User: The target is a Polynucleobacter protein containing a HicB-like antitoxin domain.

Target sequence: MIQYPATLMRDGDYILVTFKDVPEAITFGETEKDALEKAVEALETALSFYVEANKDFPRPSIMTSGEKMVCVLETNIYSIRQAQNSS

Starting minibinder: SNYMTQEEQLEELEEMIEELEANPAPELEHLLEFLYDYYEHVRENGPGGFTEIIRRGRVIVKLMVRYIRARF

All structures and outcomes here are model predictions, untested by experiment.

What does p.Arg71Phe do to the binder?

Expert: Arg71, in helix 3, forms a salt bridge with target Asp11. The substitution is predicted to be very harmful. The mutant has no reliable placement on the target, plausibly because phenylalanine cannot replace the charge pairing. The starting sequence remains the working design.

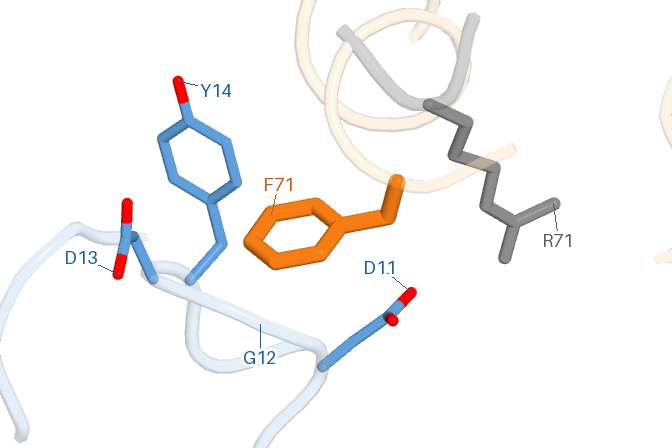
The p.Arg71Phe mutant is overlaid on the earlier pose, with the old side chain gray, the new one orange, and target Asp11, Gly12, Asp13 and Tyr14 blue. The close-ups each come from a single predicted structure, whose polar contacts are dashed; the text follows the consensus of the predictions, so the two can differ.

User: What about p.Leu63Arg?

Expert: Leu63, also in helix 3, rests against target Phe28. This mutant is computed to be strongly favorable and becomes the working design. Arg63 keeps that contact, reaches target Lys38, hydrogen-bonds to Thr27 and forms a salt bridge with Glu41. Binder Met64 also meets target Phe28, although binder Arg56 loses its salt bridge to Glu44. Arginine probably fits because its long stem preserves packing while its tip finds polar partners.

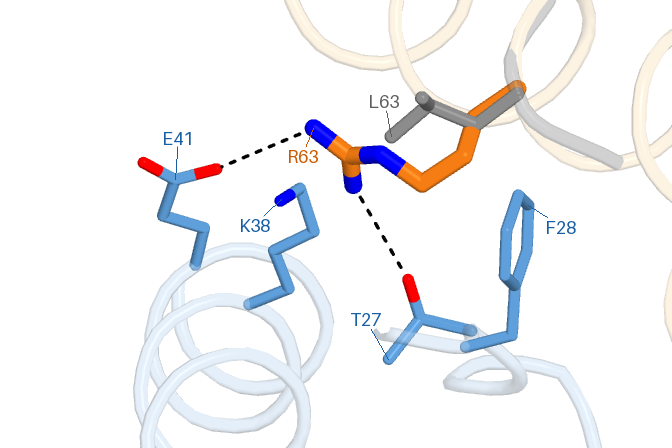
The p.Leu63Arg site is shown with target Thr27, Phe28, Lys38 and Glu41.

User: How does p.Ile53Phe fare?

Expert: Ile53 in helix 3 touches target Ser48, Phe49 and Glu52. The change is predicted to be harmful, so isoleucine stays. The new ring contacts target Thr45 instead, and binder Phe50 loses target Phe49, suggesting that the larger side chain does not fit the original niche.

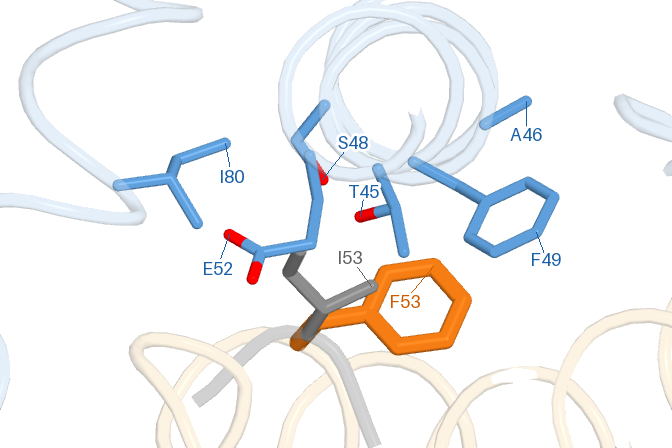
Target Thr45, Ser48, Phe49 and Glu52 are among the residues around p.Ile53Phe.

User: And p.His30Ile?

Expert: His30 in helix 2 lies against target Pro23. Isoleucine is computed to be unfavorable and is not kept. It still touches Pro23, while binder Phe50 separates from target Phe49. The local contacts do not explain the result, though a side chain branched close to the backbone may sit poorly in this helix.

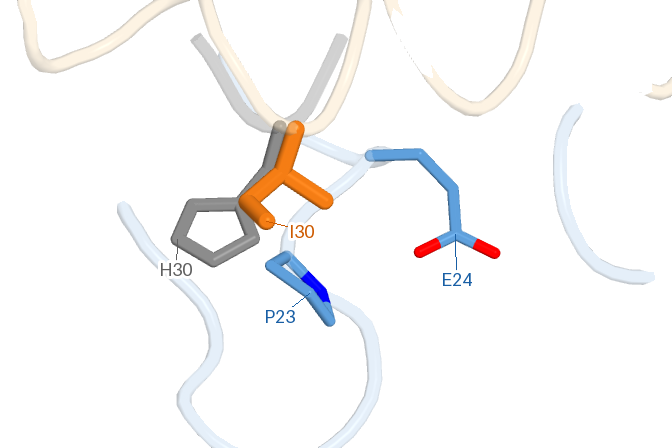
The p.His30Ile substitution appears beside target Pro23 and Glu24.

User: What happens with p.Leu31Gln?

Expert: Leu31 in helix 2 makes a hydrophobic contact with target Ile26. Replacing it is predicted to be harmful, and leucine stays. Glutamine trades that contact for a hydrogen bond to the backbone of target Glu24, and binder Arg56 regains its salt bridge with Glu44. These polar gains apparently do not repay the lost packing.

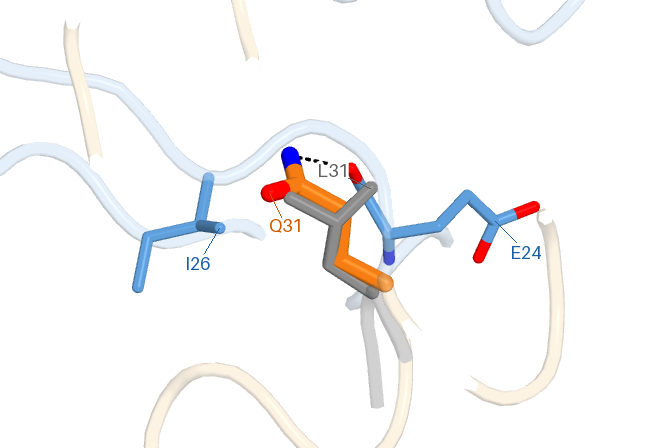
Target Glu24 and Ile26 are drawn with p.Leu31Gln.

User: And p.Leu31Arg at the same position?

Expert: This again replaces the leucine that meets target Ile26. The mutant is computed to be strongly unfavorable and is dropped. Arg31 touches target Glu24 and hydrogen-bonds to its backbone, but the binder shifts, with Phe50 leaving target Phe49 and Ile53 leaving target Glu52. Both substitutions suggest that this position prefers a nonpolar side chain.

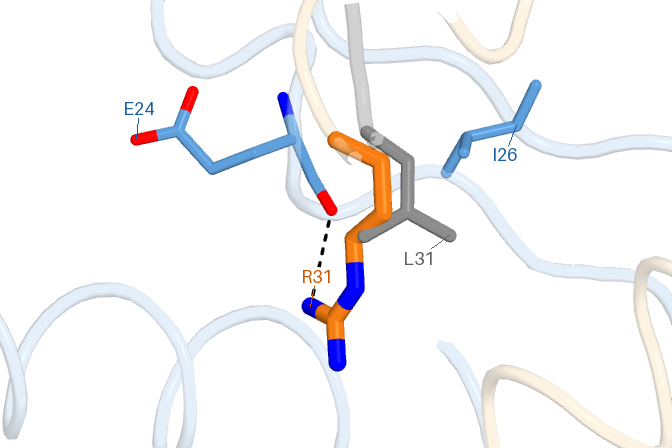
The p.Leu31Arg site is shown with target Glu24 and Ile26.

User: What does p.Arg56Leu do?

Expert: In the working design, Arg56 of helix 3 lies against target Thr45 and Ile80. Leucine is predicted to be very harmful and is rejected. No dependable arrangement of the complex emerges. Arginine's reach and its charge near target Glu44 may both matter, even though the working design lacks that salt bridge.

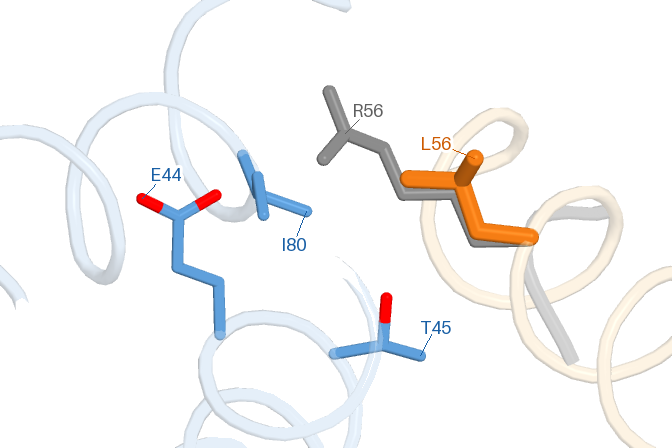
Target Glu44, Thr45 and Ile80 surround p.Arg56Leu.

User: How about p.Arg63Tyr?

Expert: Arg63 touches target Phe28 and Lys38, hydrogen-bonds to Thr27 and pairs with Glu41. The substitution is computed to be unfavorable, so arginine remains. Tyrosine keeps the Phe28 and Lys38 contacts but makes neither polar interaction, which suggests that packing supplies only part of arginine's benefit.

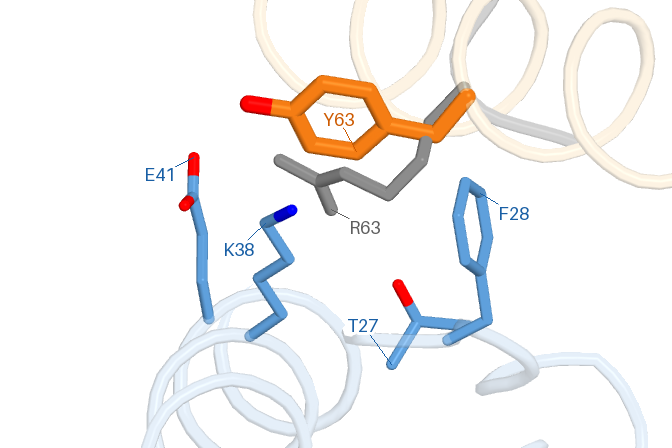
The p.Arg63Tyr substitution appears with target Thr27, Phe28, Lys38 and Glu41.

User: What comes of p.Phe50Met?

Expert: Phe50, at the start of helix 3, contacts target Phe49 and Glu52. Methionine is predicted to be helpful and joins the working design. It retains both contacts, while binder Phe34 gains target Ala46 and Tyr50, and binder Asp37 gains target Phe49. A slimmer, flexible side chain may let helix 2 settle closer to the target.

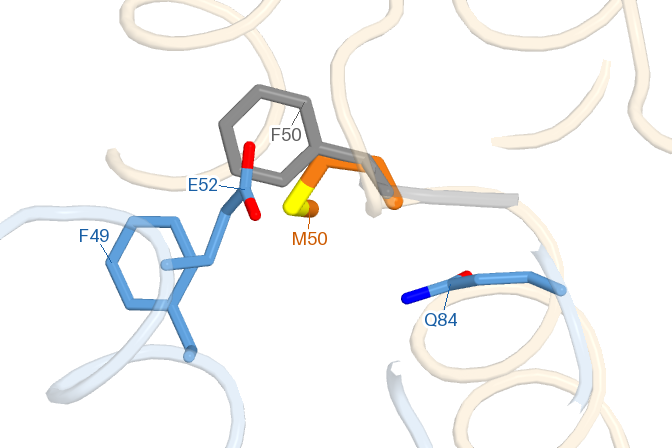
Target Phe49, Glu52 and Gln84 are drawn around p.Phe50Met.

User: And p.Gly49Arg?

Expert: Gly49, in the loop before helix 3, hydrogen-bonds through its backbone to target Glu52 and Gln84. The change is predicted to be harmless, but offers no clear gain and is not adopted. Only the Glu52 bond survives. Binder Leu31 moves from target Ile26 to Glu24, and binder Ile54 gains target Phe49, while binder Phe34 and Asp37 lose some packing. These changes may roughly cancel.

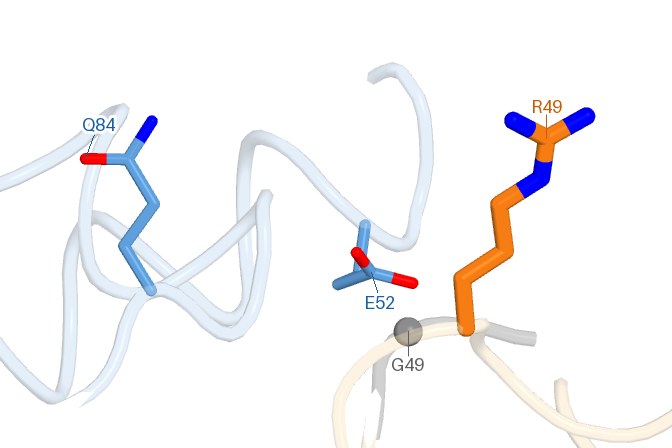
The p.Gly49Arg site is shown beside target Glu52 and Gln84.

User: What about p.Thr51Tyr?

Expert: Thr51 in helix 3 touches target Gln84 and makes a backbone hydrogen bond to it. This mutant is computed to be about neutral, leaving the working design unchanged. Tyrosine only grazes Gln84, and helix 2 loses some packing. New contacts may compensate: binder Tyr38, Met50 and Ile53 reach target Glu52, Gln84 and Ile80, respectively.

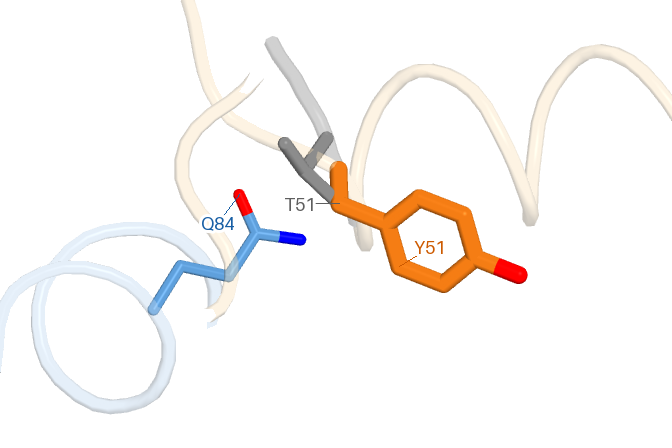
Target Gln84 is drawn next to p.Thr51Tyr.

User: How does p.Asn2Ser fare?

Expert: Asn2, in the binder's N-terminal loop, has no consistent target contact. Serine is predicted to be harmless and is not carried forward. It finds no lasting partner either, which probably explains the indifference, although binder His41 gains a hydrogen bond to target Glu52.

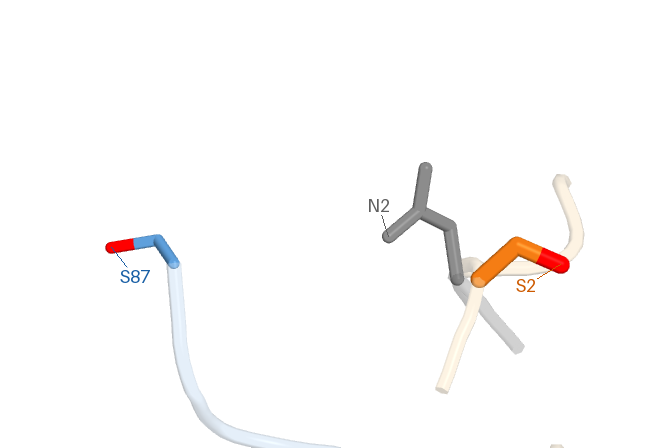
The p.Asn2Ser substitution appears with target Ser87.

User: What happens with p.His30Gly?

Expert: His30 still rests on target Pro23. Glycine is computed to be strongly unfavorable, so histidine stays. Gly30 hardly reaches target Pro23 or Glu24. Binder Phe34 also loses target Tyr50, binder Asp37 loses target Phe49, and binder Gly49 loses its bond to target Glu52. Removing the side chain likely costs both packing and helix stability.

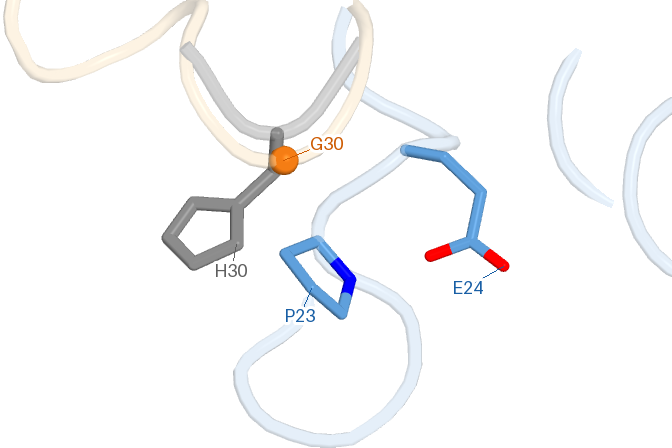
Target Pro23 and Glu24 are shown with p.His30Gly.

User: And p.His30Leu?

Expert: The same histidine contact with target Pro23 is at stake. Leucine is predicted to be harmless, though it is not adopted. It preserves that contact, and binder His41 gains a hydrogen bond to target Glu52, while binder Thr51 loses its bond to Gln84 and binder Ile53 leaves Phe49. Taken with isoleucine and glycine, this suggests that the position needs some bulk in a shape that suits the helix.

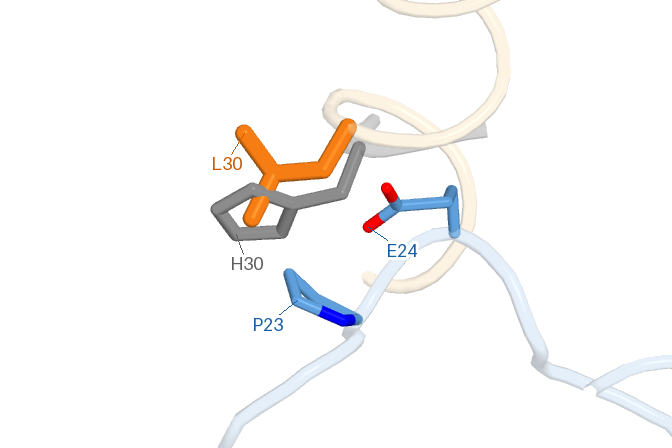
The p.His30Leu site is drawn beside target Pro23 and Glu24.

User: What does p.Arg56Ile do?

Expert: Arg56 contacts target Thr45 and Ile80. The substitution is predicted to be very harmful, and arginine is retained. As with leucine, the binder cannot be placed with confidence. A shorter, purely hydrophobic side chain seems unable to stand in for this long, charged one.

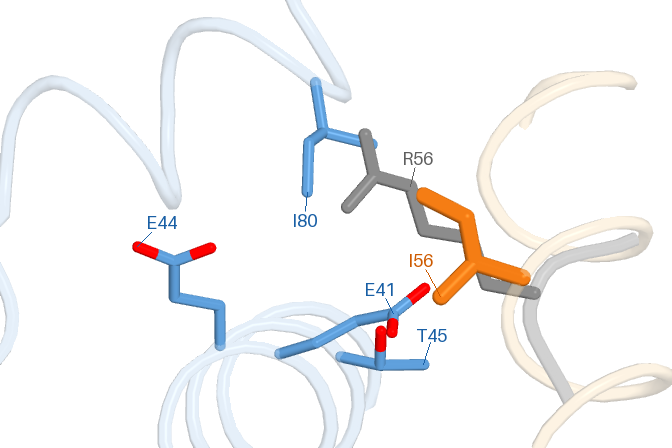
Target Glu41, Glu44, Thr45 and Ile80 surround p.Arg56Ile.

User: How about p.Glu52Asp?

Expert: The binder's own Glu52, in helix 3, leans on target Ile80. Aspartate is computed to be strongly unfavorable and is discarded. It scarcely reaches Ile80. Binder Leu31 switches from target Ile26 to Glu24, and binder Phe34 and Asp37 lose packing, though binder Tyr38 and His41 gain interactions with target Glu52. Since the charge is unchanged, shorter reach or aspartate's lower helix propensity is the likely cause.

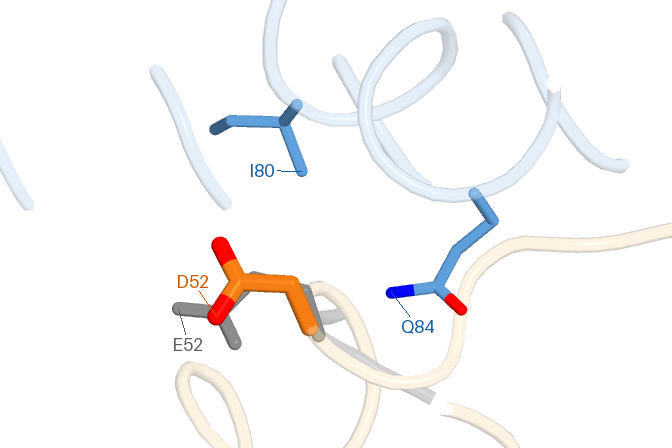
The p.Glu52Asp substitution appears with target Ile80 and Gln84.

User: What comes of p.Met64Ile?

Expert: Met64 in helix 3 lies across target Ile26, Thr27 and Phe28. The mutant is computed to be about neutral, so methionine stays. Isoleucine keeps Ile26 and Phe28, which binder Glu27 and Ile68 now also touch, respectively. That extra packing may offset the costs: binder Arg63 loses target Thr27 and Phe28, binder Ile53 loses target Phe49, and Glu27 approaches the like-charged target Asp11.

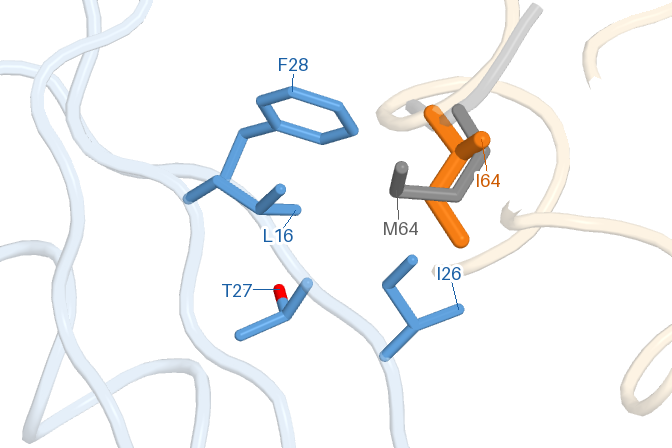
Target Leu16, Ile26, Thr27 and Phe28 are drawn around p.Met64Ile.

User: And p.Tyr38Met?

Expert: Tyr38 in helix 2 sits against target Phe49. Methionine is predicted to be helpful and enters the working design. It keeps that contact, while binder His41 gains a hydrogen bond to target Glu52 and binder Phe34 loses target Tyr50. The same bond appears in neutral mutants, so a more adaptable fit around Phe49 may be the better explanation.

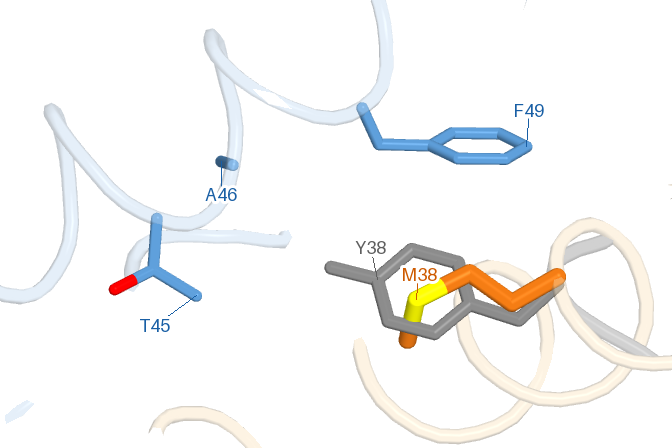
The p.Tyr38Met site is shown with target Thr45, Ala46 and Phe49.

User: Which design is best overall?

Expert: The design combining p.Leu63Arg, p.Phe50Met and p.Tyr38Met is computed to be far more favorable than the start, with a confidently predicted interface.

Final sequence: SNYMTQEEQLEELEEMIEELEANPAPELEHLLEFLYDMYEHVRENGPGGMTEIIRRGRVIVKRMVRYIRARF

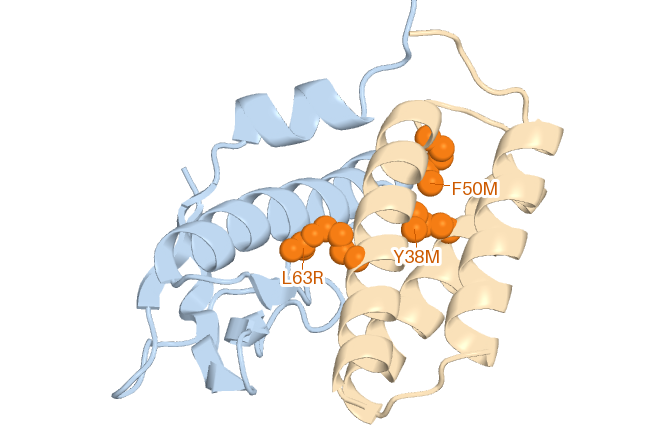
The whole final complex shows the target in pale blue, the binder in pale orange, and side chains that differ from the start as orange spheres.

User: What does this target want from a binder?

Expert: The predictions favor arginines at binder positions 56, 63 and 71, along helix 3. In the final model, Arg56 pairs with target Glu44 and Arg71 with target Asp11. Arg63 hydrogen-bonds to target Thr27 and the Phe28 backbone, although it now lacks the Glu41 salt bridge and lies near the like-charged Lys38.

Around target Phe49, they favor flexible methionines at binder positions 38 and 50 and isoleucine at 53, each over the aromatic alternative. They also favor binder Leu31 against target Ile26, histidine or leucine at 30 against target Pro23, and glutamate at 52 against target Ile80. Binder Phe34, His41, Ile60 and Tyr67 line the interface too, but no mutant probes them. Binder positions 2, 49, 51 and 64 tolerate the substitutions tried.

The predictions argue against replacing those arginines with hydrophobic or aromatic residues, putting polar or charged side chains at 31, using glycine or isoleucine at 30, and shortening the binder's Glu52 to aspartate.